# Reading the binding surface of YdaF

The surface in question runs across the N-terminal strand of the ribosomal N-acetyltransferase YdaF from Chryseobacterium, reaching neighbouring strands, loops and the side of a helix. It mixes hydrophobic and charged side chains with exposed backbone. A 63-residue minibinder covers it with its first and fourth helices.

Target sequence: MEDVIILRKLSVHDTEVLSTLANNRNIWNNMRDIFPHPYTIDDAKNFIAMVSKEDLQLTFGIDFNNQLVGVISFIKQPDVYRKSIEIGFWIGEEYWKKGITSTSIKKMIDYAENSLDVNRIFANVFEHNIASMKVLKNNGFIEEGISIDAVYKNNQFHNLHRFYLLVKNG

Starting binder: MDSFKALIFFIEDPAVKEALQKAFEAGDLKGMEEIAAEYSEDPSLSAEDRRQLQVILDELRRQ

The two are predicted to dock like this:
Amino acid sequence: MEDVIILRKLSVHDTEVLSTLANNRNIWNNMRDIFPHPYTIDDAKNFIAMVSKEDLQLTFGIDFNNQLVGVISFIKQPDVYRKSIEIGFWIGEEYWKKGITSTSIKKMIDYAENSLDVNRIFANVFEHNIASMKVLKNNGFIEEGISIDAVYKNNQFHNLHRFYLLVKNG
Amino acid sequence: MDSFKALIFFIEDPAVKEALQKAFEAGDLKGMEEIAAEYSEDPSLSAEDRRQLQVILDELRRQ
């Protein structure tokens, strides 16, 4: 049986699974602090409610063999940065290292190239998150710089690695 | 309704994608449901397309 990876809309029916997947300190360690820890049912409800209001679908649940396993999204940028779009993603820890993130990023790049009015996708990765850096590089992202001590997380300063990809139809 | 645009985009089969896009552009929710129901069980389509069609069908039935 071939593994099936699709991107789909999150719904209220995903609330319990989403909160269970997201409630993981190893995921939280790779995310900004606006991503809560512990991650509660109410956090999942609020997130699903917020992304359900998107006029243009930018946030997707990642479905692996009929199971929600993570989230991938684009985040619009304001003003002079409006032709750039940030990509962010996370996968439940038990699903790491299965190629799911890489496939999901490829689908999002194709979506941006064909359906979004943007020229550039970028990602910011904490220095300890080596796996995300590798997945981005394997999808054609280029590291453009390092922002020294830009991150304050777990009572320590960390470097932020900055990646970009120029989209061909932008 | 706009959430369907992205879900349809991810359909790889060109004929099914085009049929759904046309029904979507016409606001034809019933036509979209009929197309998704027909093709979600079609073994000639990829497993990914059948799953994506089932997701579209489920969302339409929530309307």
């Amino acid at each position: 049986m071939e593994d099936v990876i699709i991107l789909r809309k999150l719904s209220v029916h995903d609330t319990e699974v989403l909160s269970t997947l997201a409630n993981n300190r190893n995921i939280w360690n790779n995310m900004r602090d606006i991503f809560p820890h512990p991650y509660t049912i109410d956090d999942a409800k609020n997130f699903i409610a917020m992304v359900s209001k998107e006029d243009l679908q930018l946030t997707f649940g990642i479905d692996f063999n009929n199971q929600l396993v993570g989230v991938i999204s684009f985040i619009k940028q304001p003003d002079v940065y409006r032709k750039s779009i940030e990509i962010g993603f996370w996968i439940g820890e038990e699903y790491w290292k299965k190629g799911i993130t890489s496939t999901s990023i490829k689908k999002m790049i194709d979506y941006a190239e064909n359906s979004l009015d943007v020229n550039r996708i970028f990602a910011n990765v904490f220095e300890h998150n080596i796996a995300s850096m590798k997945v981005l590089k394997n999808n054609g992202f280029i590291e453009e710089g390092i922002s020294i001590d830009a991150v304050y997380k777990n009572n320590q300063f960390h470097n932020l690695h900055r990646f970009y990809l120029l989209v061909k139809n932008g | 309704m706009d959430s369907f645009k992205a879900l349809i985009f991810f359909i790889e089969d060109p004929a099914v994608k085009e049929a759904l896009q046309k029904a979507f552009e016409a606001g034809d929710l019933k036509g979209m449901e009929e197309i998704a129901a027909e093709y979600s069980e079609d073994p000639s389509l990829s497993a990914e397309d059948r799953r994506q069609l089932q997701v579209i069908l489920d969302e339409l039935r929530r309307q």

All structures here are models, and every verdict on binding comes from computation, with no experiment behind it. Each design is compared with the parent sequence, meaning the best one so far. Swaps always refer to the binder.

## The N-terminal strand and its neighbours

What follows from A to G at position 47 and Q to Y at position 52? In helix 4, A47 grazes target V4, while Q52 lies against target I6 and hydrogen-bonds to the backbone of target L7.

Result: Predicted affinity increases, and this design becomes the parent. G47 and Y52 keep the same partners, while binder A6 and V55 lose some packing. An aromatic ring may cover I6 better, but the contacts offer no clear explanation.

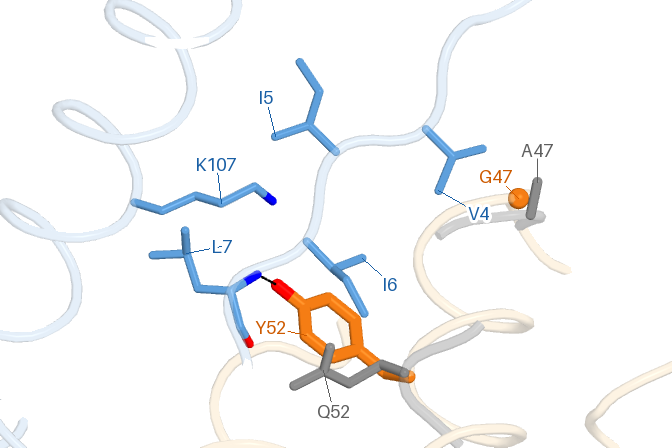
Q to Y at position 52 and A to G at position 47 near target V4, I6 and L7, with old side chains gray, new ones orange and target residues blue. Here and below, any dashes link polar atoms that lie close in one sampled model; the discussion ignores those that don't recur across predictions.

How does the binder take F to H at position 10, E to M at position 48 and V to S at position 55? F10 nestles among target L7, F60, K107 and Y111. E48 touches target V4, I5 and I6 and forms a salt bridge with K107, while V55 brushes I6.

Result: Predicted affinity falls sharply, and no reliable binding arrangement emerges. A polar ring in a largely hydrophobic site and the removal of a charge pair are both plausible causes.

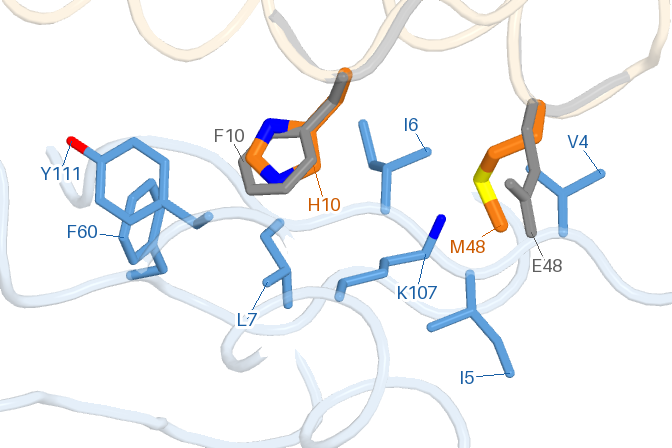
F to H at position 10 and E to M at position 48, overlaid on the parent's pose near target L7, F60, K107 and Y111.

What about L to Q at position 7, E to D at position 59 and R to E at position 62? Binder L7 rests on target R8, E59 has no stable partner, and R62 just reaches target H13.

Result: This design is predicted to bind more tightly and takes over as parent. Q7 keeps the R8 contact and adds a hydrogen bond to the backbone of target L7, while binder A6 and V55 recover their packing. D59 and E62 gain nothing visible, so the new bond is a likely, though unproven, contributor.

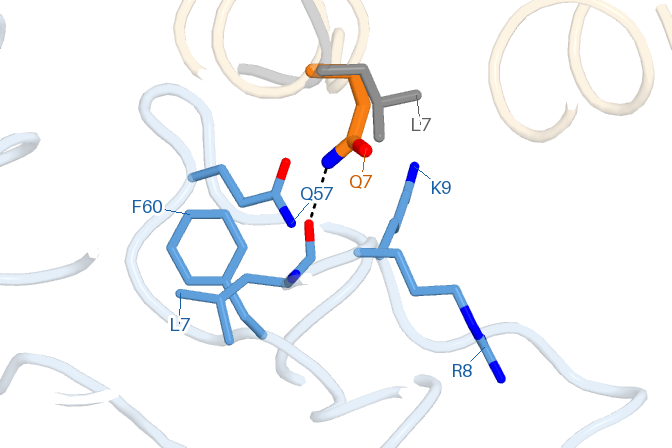
L to Q at position 7 beside target L7, R8 and K9.

Suppose the swaps are F to P at position 9, R to Y at position 51 and Y to Q at position 52? F9 leans on target D110, Y111 and N114. R51 lies across target V4 and I6, pairs with D63 and hydrogen-bonds to N66. Y52 covers target I6.

Result: There is a large decrease in predicted affinity, and the model cannot place the binder with confidence. Proline may distort helix 1, and tyrosine cannot replace the arginine's salt bridge.

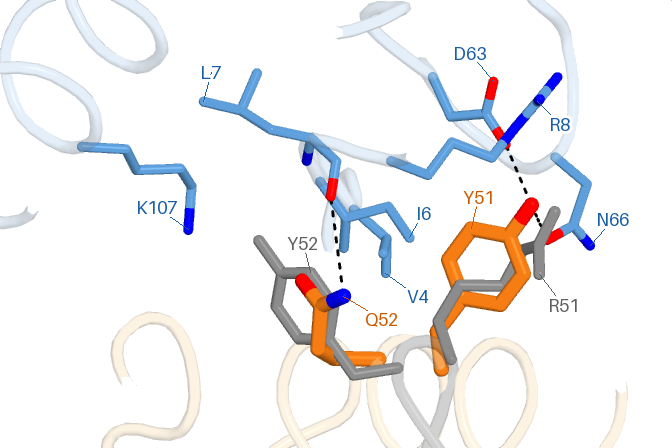
R to Y at position 51 and Y to Q at position 52 near target I6, D63 and N66.

## The target loop around Q57

What happens with D to S at position 2, F to L at position 4 and V to A at position 55? Binder D2 and F4 make no lasting contact, and V55 sits against target R8.

Result: Predicted affinity rises, and all three swaps carry forward. S2 hydrogen-bonds to the backbone of target E54 and touches L56 and Q57. The binder's S3 backbone now bonds to Q57, and D59 pairs with target K9, although L4 stays clear of the target and A55 touches only lightly. Removing a negative charge may let helix 1 approach this acidic loop.

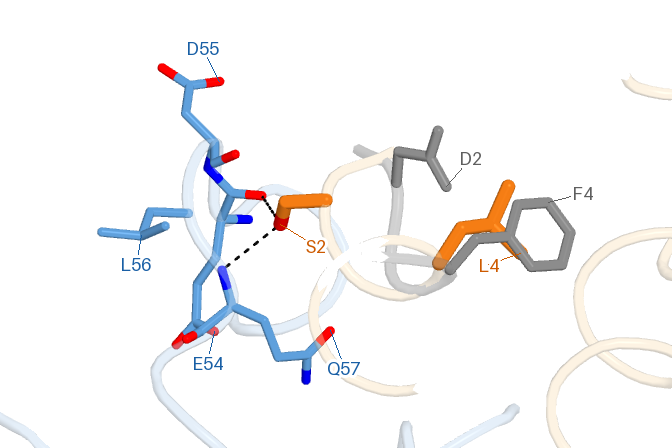
D to S at position 2 and F to L at position 4, with target E54, D55, L56 and Q57.

And S to V at position 3, on its own? S3 touches target K9, and its backbone hydrogen-bonds to target Q57.

Result: The design is predicted to bind more weakly. V3 contacts K9 and Q57, but the backbone bond disappears, as does the packing of binder S2 against Q57. A larger side chain probably disturbs the close fit to the loop.

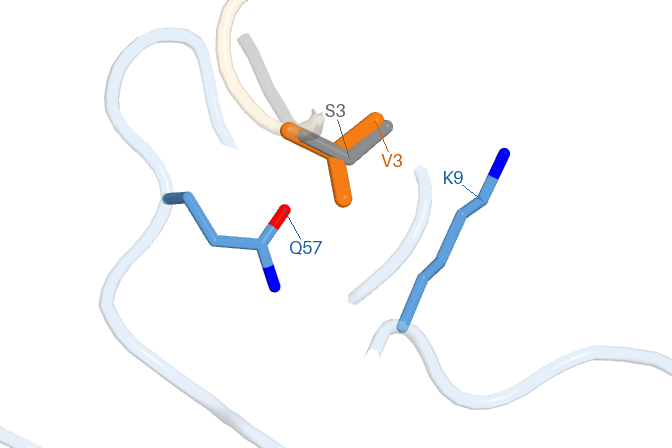
S to V at position 3 next to target K9 and Q57.

## The rim and the binder's outer surface

Does Q to R at position 63 matter? Q63, the binder's C-terminal residue, has no steady partner on the target.

Result: Predicted affinity increases, making this the new parent. R63 lies near target K9, a pairing of like charges that cannot explain the gain. Elsewhere, binder Q7 bonds to the K9 backbone and A55 settles against target R8, so the benefit may be indirect.

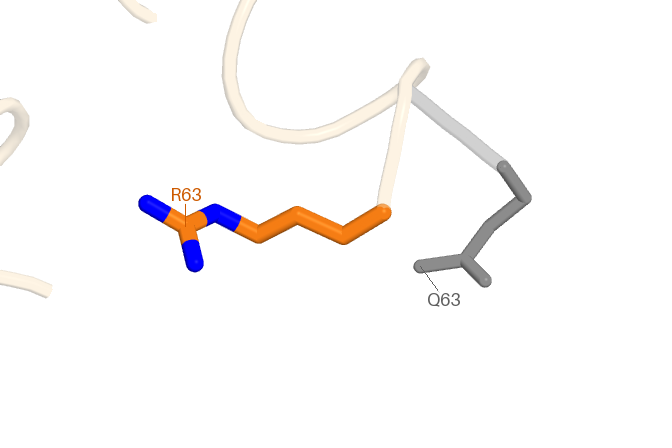
Q to R at position 63, with no target residue near enough to draw.

What comes of E to K at position 12, I to V at position 35 and P to E at position 43? I35 is in helix 3, the others are in loops, and none holds a contact with the target.

Result: Predicted affinity is essentially unchanged, and the parent stays. The new residues also remain off the interface, which probably explains the tolerance. Binder R63 no longer sits near target K9.

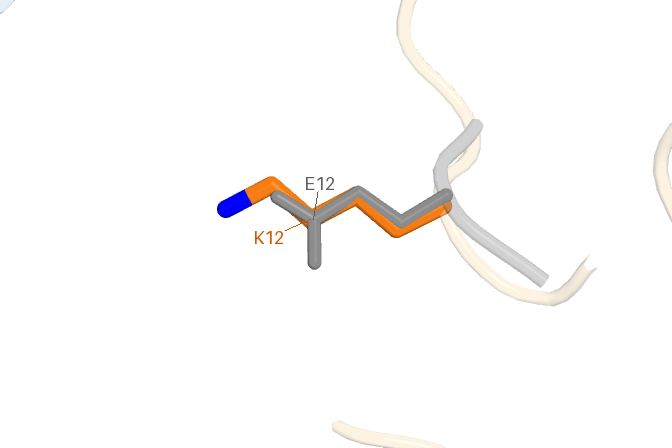
E to K at position 12, with no target residue within drawing range.

How about S to T at position 3, F to H at position 9 and E to I at position 48? S3 meets target K9 and Q57, F9 lies on the target helix at Y111, and E48 pairs with target K107.

Result: Far weaker binding is predicted, without a trustworthy docked structure. Threonine is branched like valine, histidine is less hydrophobic than phenylalanine, and isoleucine has no charge. Any of these could contribute.

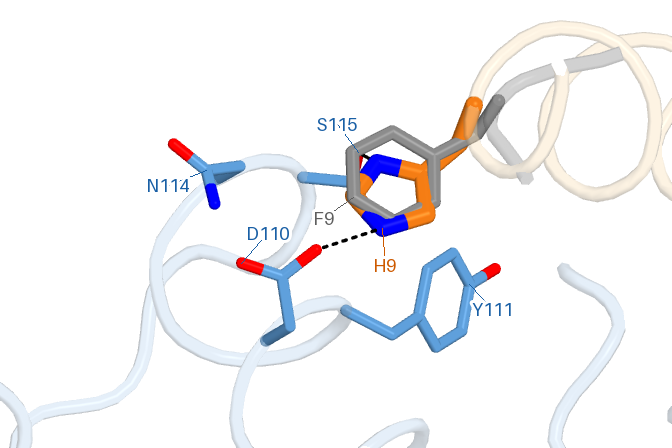
F to H at position 9 beside target D110, Y111 and N114.

What is the effect of E to R at position 18, A to L at position 23 and G to L at position 47? E18 and A23, in helix 2, do not engage the target, and G47 skims target V4.

Result: Predicted affinity holds about level, so the parent is kept. R18 and L23 make no stable contacts. L47 and binder E48 now press on V4, but R51 loses its bonds to target D63 and N66. The gains and losses may cancel.

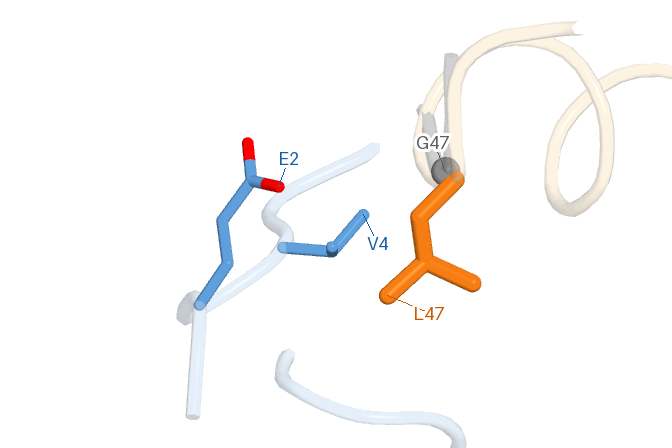
G to L at position 47 near target E2 and V4.

## Charged partners along the strands

Can the binder accommodate R to K at position 51 and E to D at position 62? R51 bonds to target D63 and N66 and covers V4 and I6, despite the positive R8 nearby. E62 only brushes target S11 and H13.

Result: Predicted affinity decreases. K51 keeps the packing and the N66 bond but loses the D63 salt bridge, and binder Q7 and A55 lose contacts too. D62 behaves like E62. Arginine's longer reach and broad charged group therefore seem to matter, beyond charge alone.

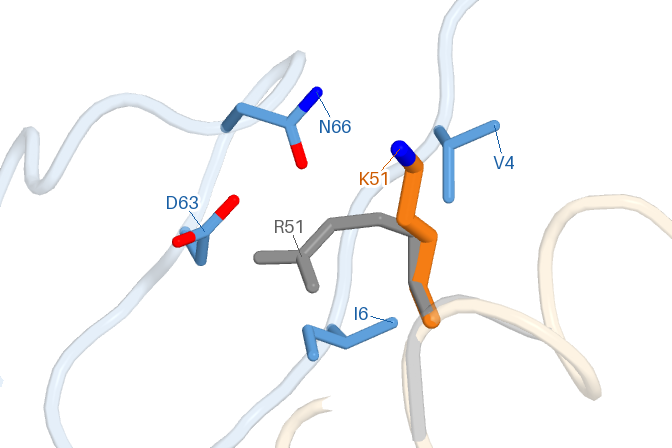
R to K at position 51 among target V4, I6, D63 and N66.

Where do S to A at position 3, Q to E at position 7 and A to V at position 55 lead? S3 touches target K9 and Q57, Q7 bonds to the K9 backbone, and both Q7 and A55 rest on target R8.

Result: The model predicts weaker binding. A3 and V55 preserve their predecessors' contacts, whereas E7 keeps the backbone bond but lets go of R8. The acid gains no salt bridge from its basic neighbours, making it a suspect, although no design tests it alone.

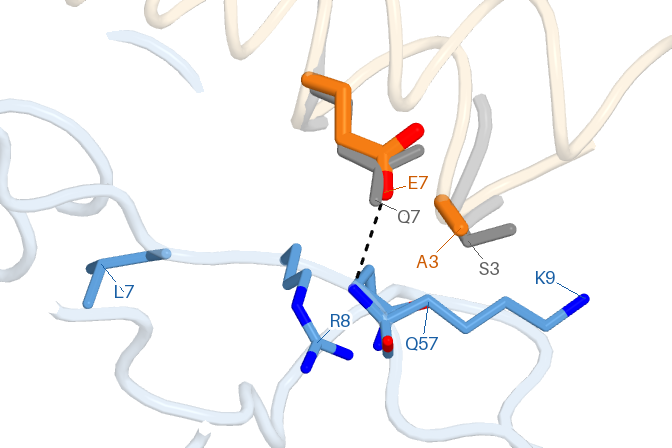
Q to E at position 7 and S to A at position 3 near target R8, K9 and Q57.

## Between the strands and the target helix

What if the design combines S to H at position 2, F to H at position 10 and E to V at position 48? S2 bonds to target E54 and Q57, F10 fills the space by target F60 and Y111, and E48 pairs with target K107.

Result: Predicted affinity drops steeply, leaving the binder's placement uncertain. Histidine at 10 again accompanies the loss of E48, so their effects cannot be separated. A bulky residue at 2 may also crowd the loop.

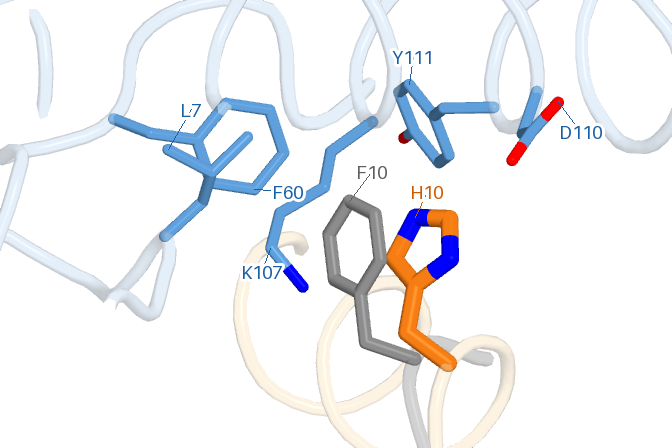
F to H at position 10, superimposed on the parent's pose near target L7, F60, K107 and Y111.

How do F to G at position 10, R to T at position 51 and A to Y at position 55 fare? F10 contacts target L7, F60, K107 and Y111, R51 links to target D63 and N66, and A55 meets target R8.

Result: The design is predicted to bind much more weakly, with no dependable pose. Glycine would leave a cavity, threonine is short and uncharged, and tyrosine may be too large beside R8.

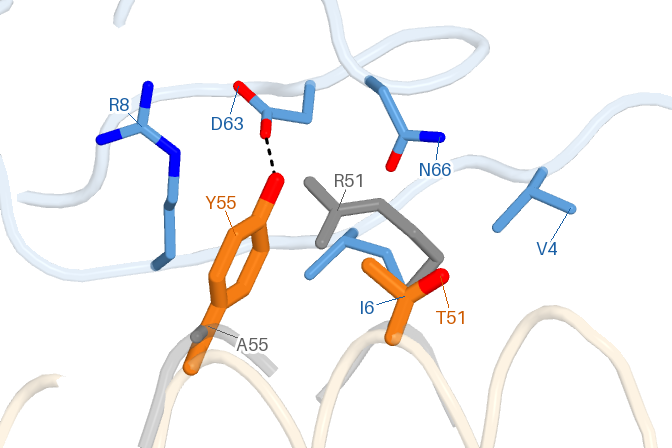
R to T at position 51 and A to Y at position 55 near target I6, R8, D63 and N66.

What about F to L at position 9, E to Q at position 48 and Y to W at position 52? F9 lies against target D110, Y111 and N114, E48 forms the salt bridge to target K107, and Y52 meets target I6 and the L7 backbone.

Result: Predicted affinity decreases greatly, and no convincing complex forms. Each swap looks conservative, yet together they remove a flat ring, a charge and a hydroxyl, any of which the fit may require.

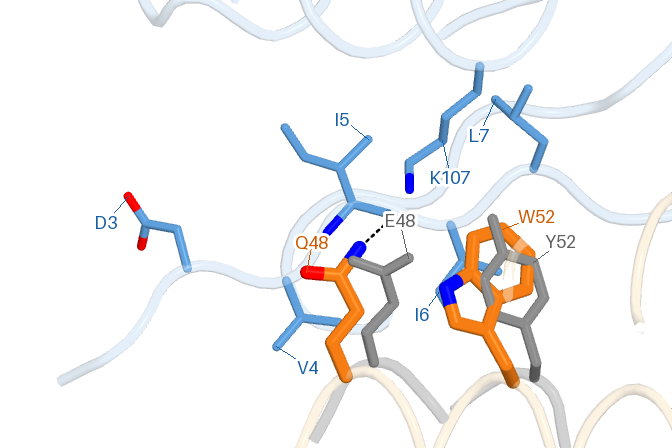
Y to W at position 52 and E to Q at position 48 near target I6, L7 and K107.

What follows from S to N at position 3, Y to R at position 52 and E to L at position 62? S3 bonds through its backbone to target Q57, Y52 through a hydrogen bond to the backbone of target L7, and E62 grazes target S11 and H13.

Result: A large loss of affinity is predicted. N3 and R52 both lose those bonds, and R52 brings positive charge close to target K107, whose salt bridge with binder E48 disappears. Repulsion is a plausible cause. Binder Q7 also loses its contacts, and L62 settling on H13 does not compensate.

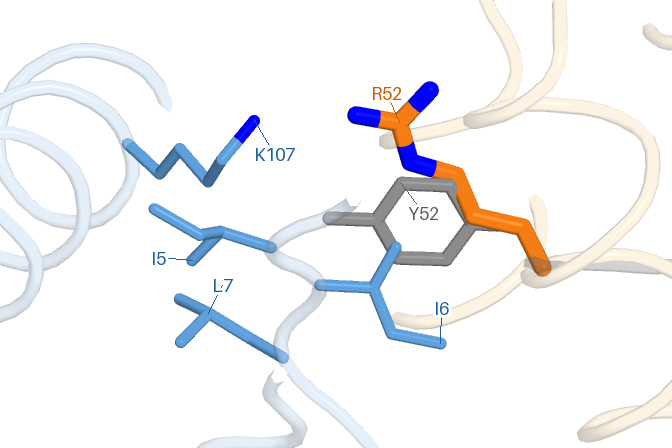
Y to R at position 52 beside target I6, L7 and K107.

And F to A at position 9, F to Y at position 10 and E to I at position 62? The two phenylalanines share target Y111, with F10 also reaching target L7 and F60, while E62 sits lightly by target H13.

Result: Predicted binding is far weaker, and the model finds no secure pose. Alanine gives up most of the surface at 9, and tyrosine may push a hydroxyl into a hydrophobic space.

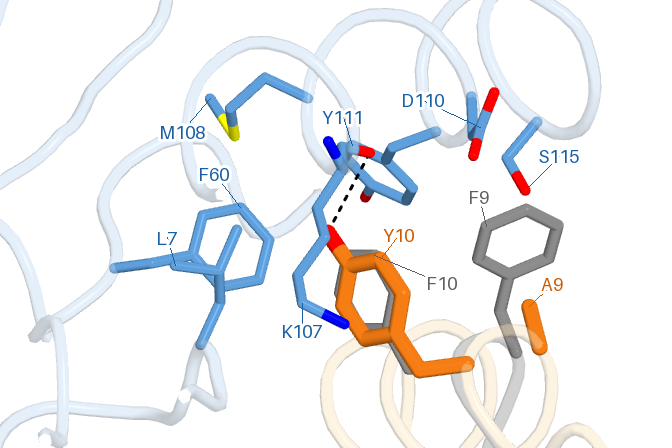
F to Y at position 10 and F to A at position 9 near target L7, F60, D110 and Y111.

## What this target wants

The best design is the parent established by Q to R at position 63. It has a confidently modelled interface and is predicted to bind far more tightly than the starting binder.

Final sequence: MSSLKAQIFFIEDPAVKEALQKAFEAGDLKGMEEIAAEYSEDPSLSGEDRRYLQAILDDLRER

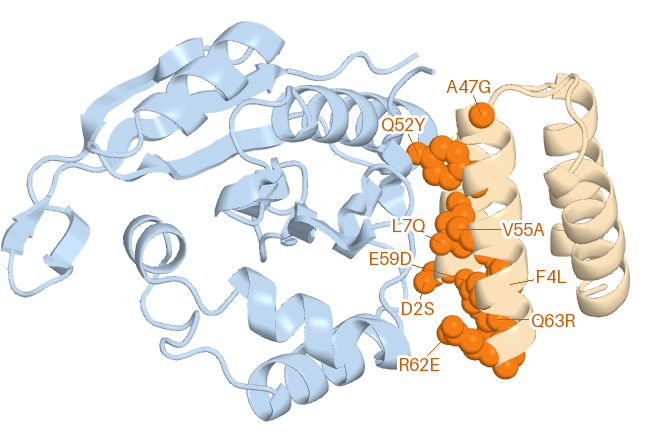
The whole final complex, with the target pale blue, the binder pale orange and side chains that differ from the start shown as orange spheres.

On helix 1, the predictions favor phenylalanines at 9 and 10, with A6 alongside, against the target patch formed by L7, F60 and Y111. Every design replacing either ring fares far worse in the models, though always with other swaps present. They also favor small residues at 2 and 3, notably serine, against the Q57 loop, and a neutral glutamine at 7 to bond with exposed strand backbone.

On helix 4, they favor E48 opposite target K107, R51 reaching target D63 and N66, and Y52 lying over target I6. A small residue at 55 fits beside target R8, and D59 pairs with target K9. R63 helps in the models for reasons that remain unclear.

The predictions argue against added bulk at 3, lysine at 51, positive charge at 52 and loss of the acid at 48, although only the first is tested alone. The positions tried in helices 2 and 3 and the connecting loops appear tolerant, but offer no predicted gain.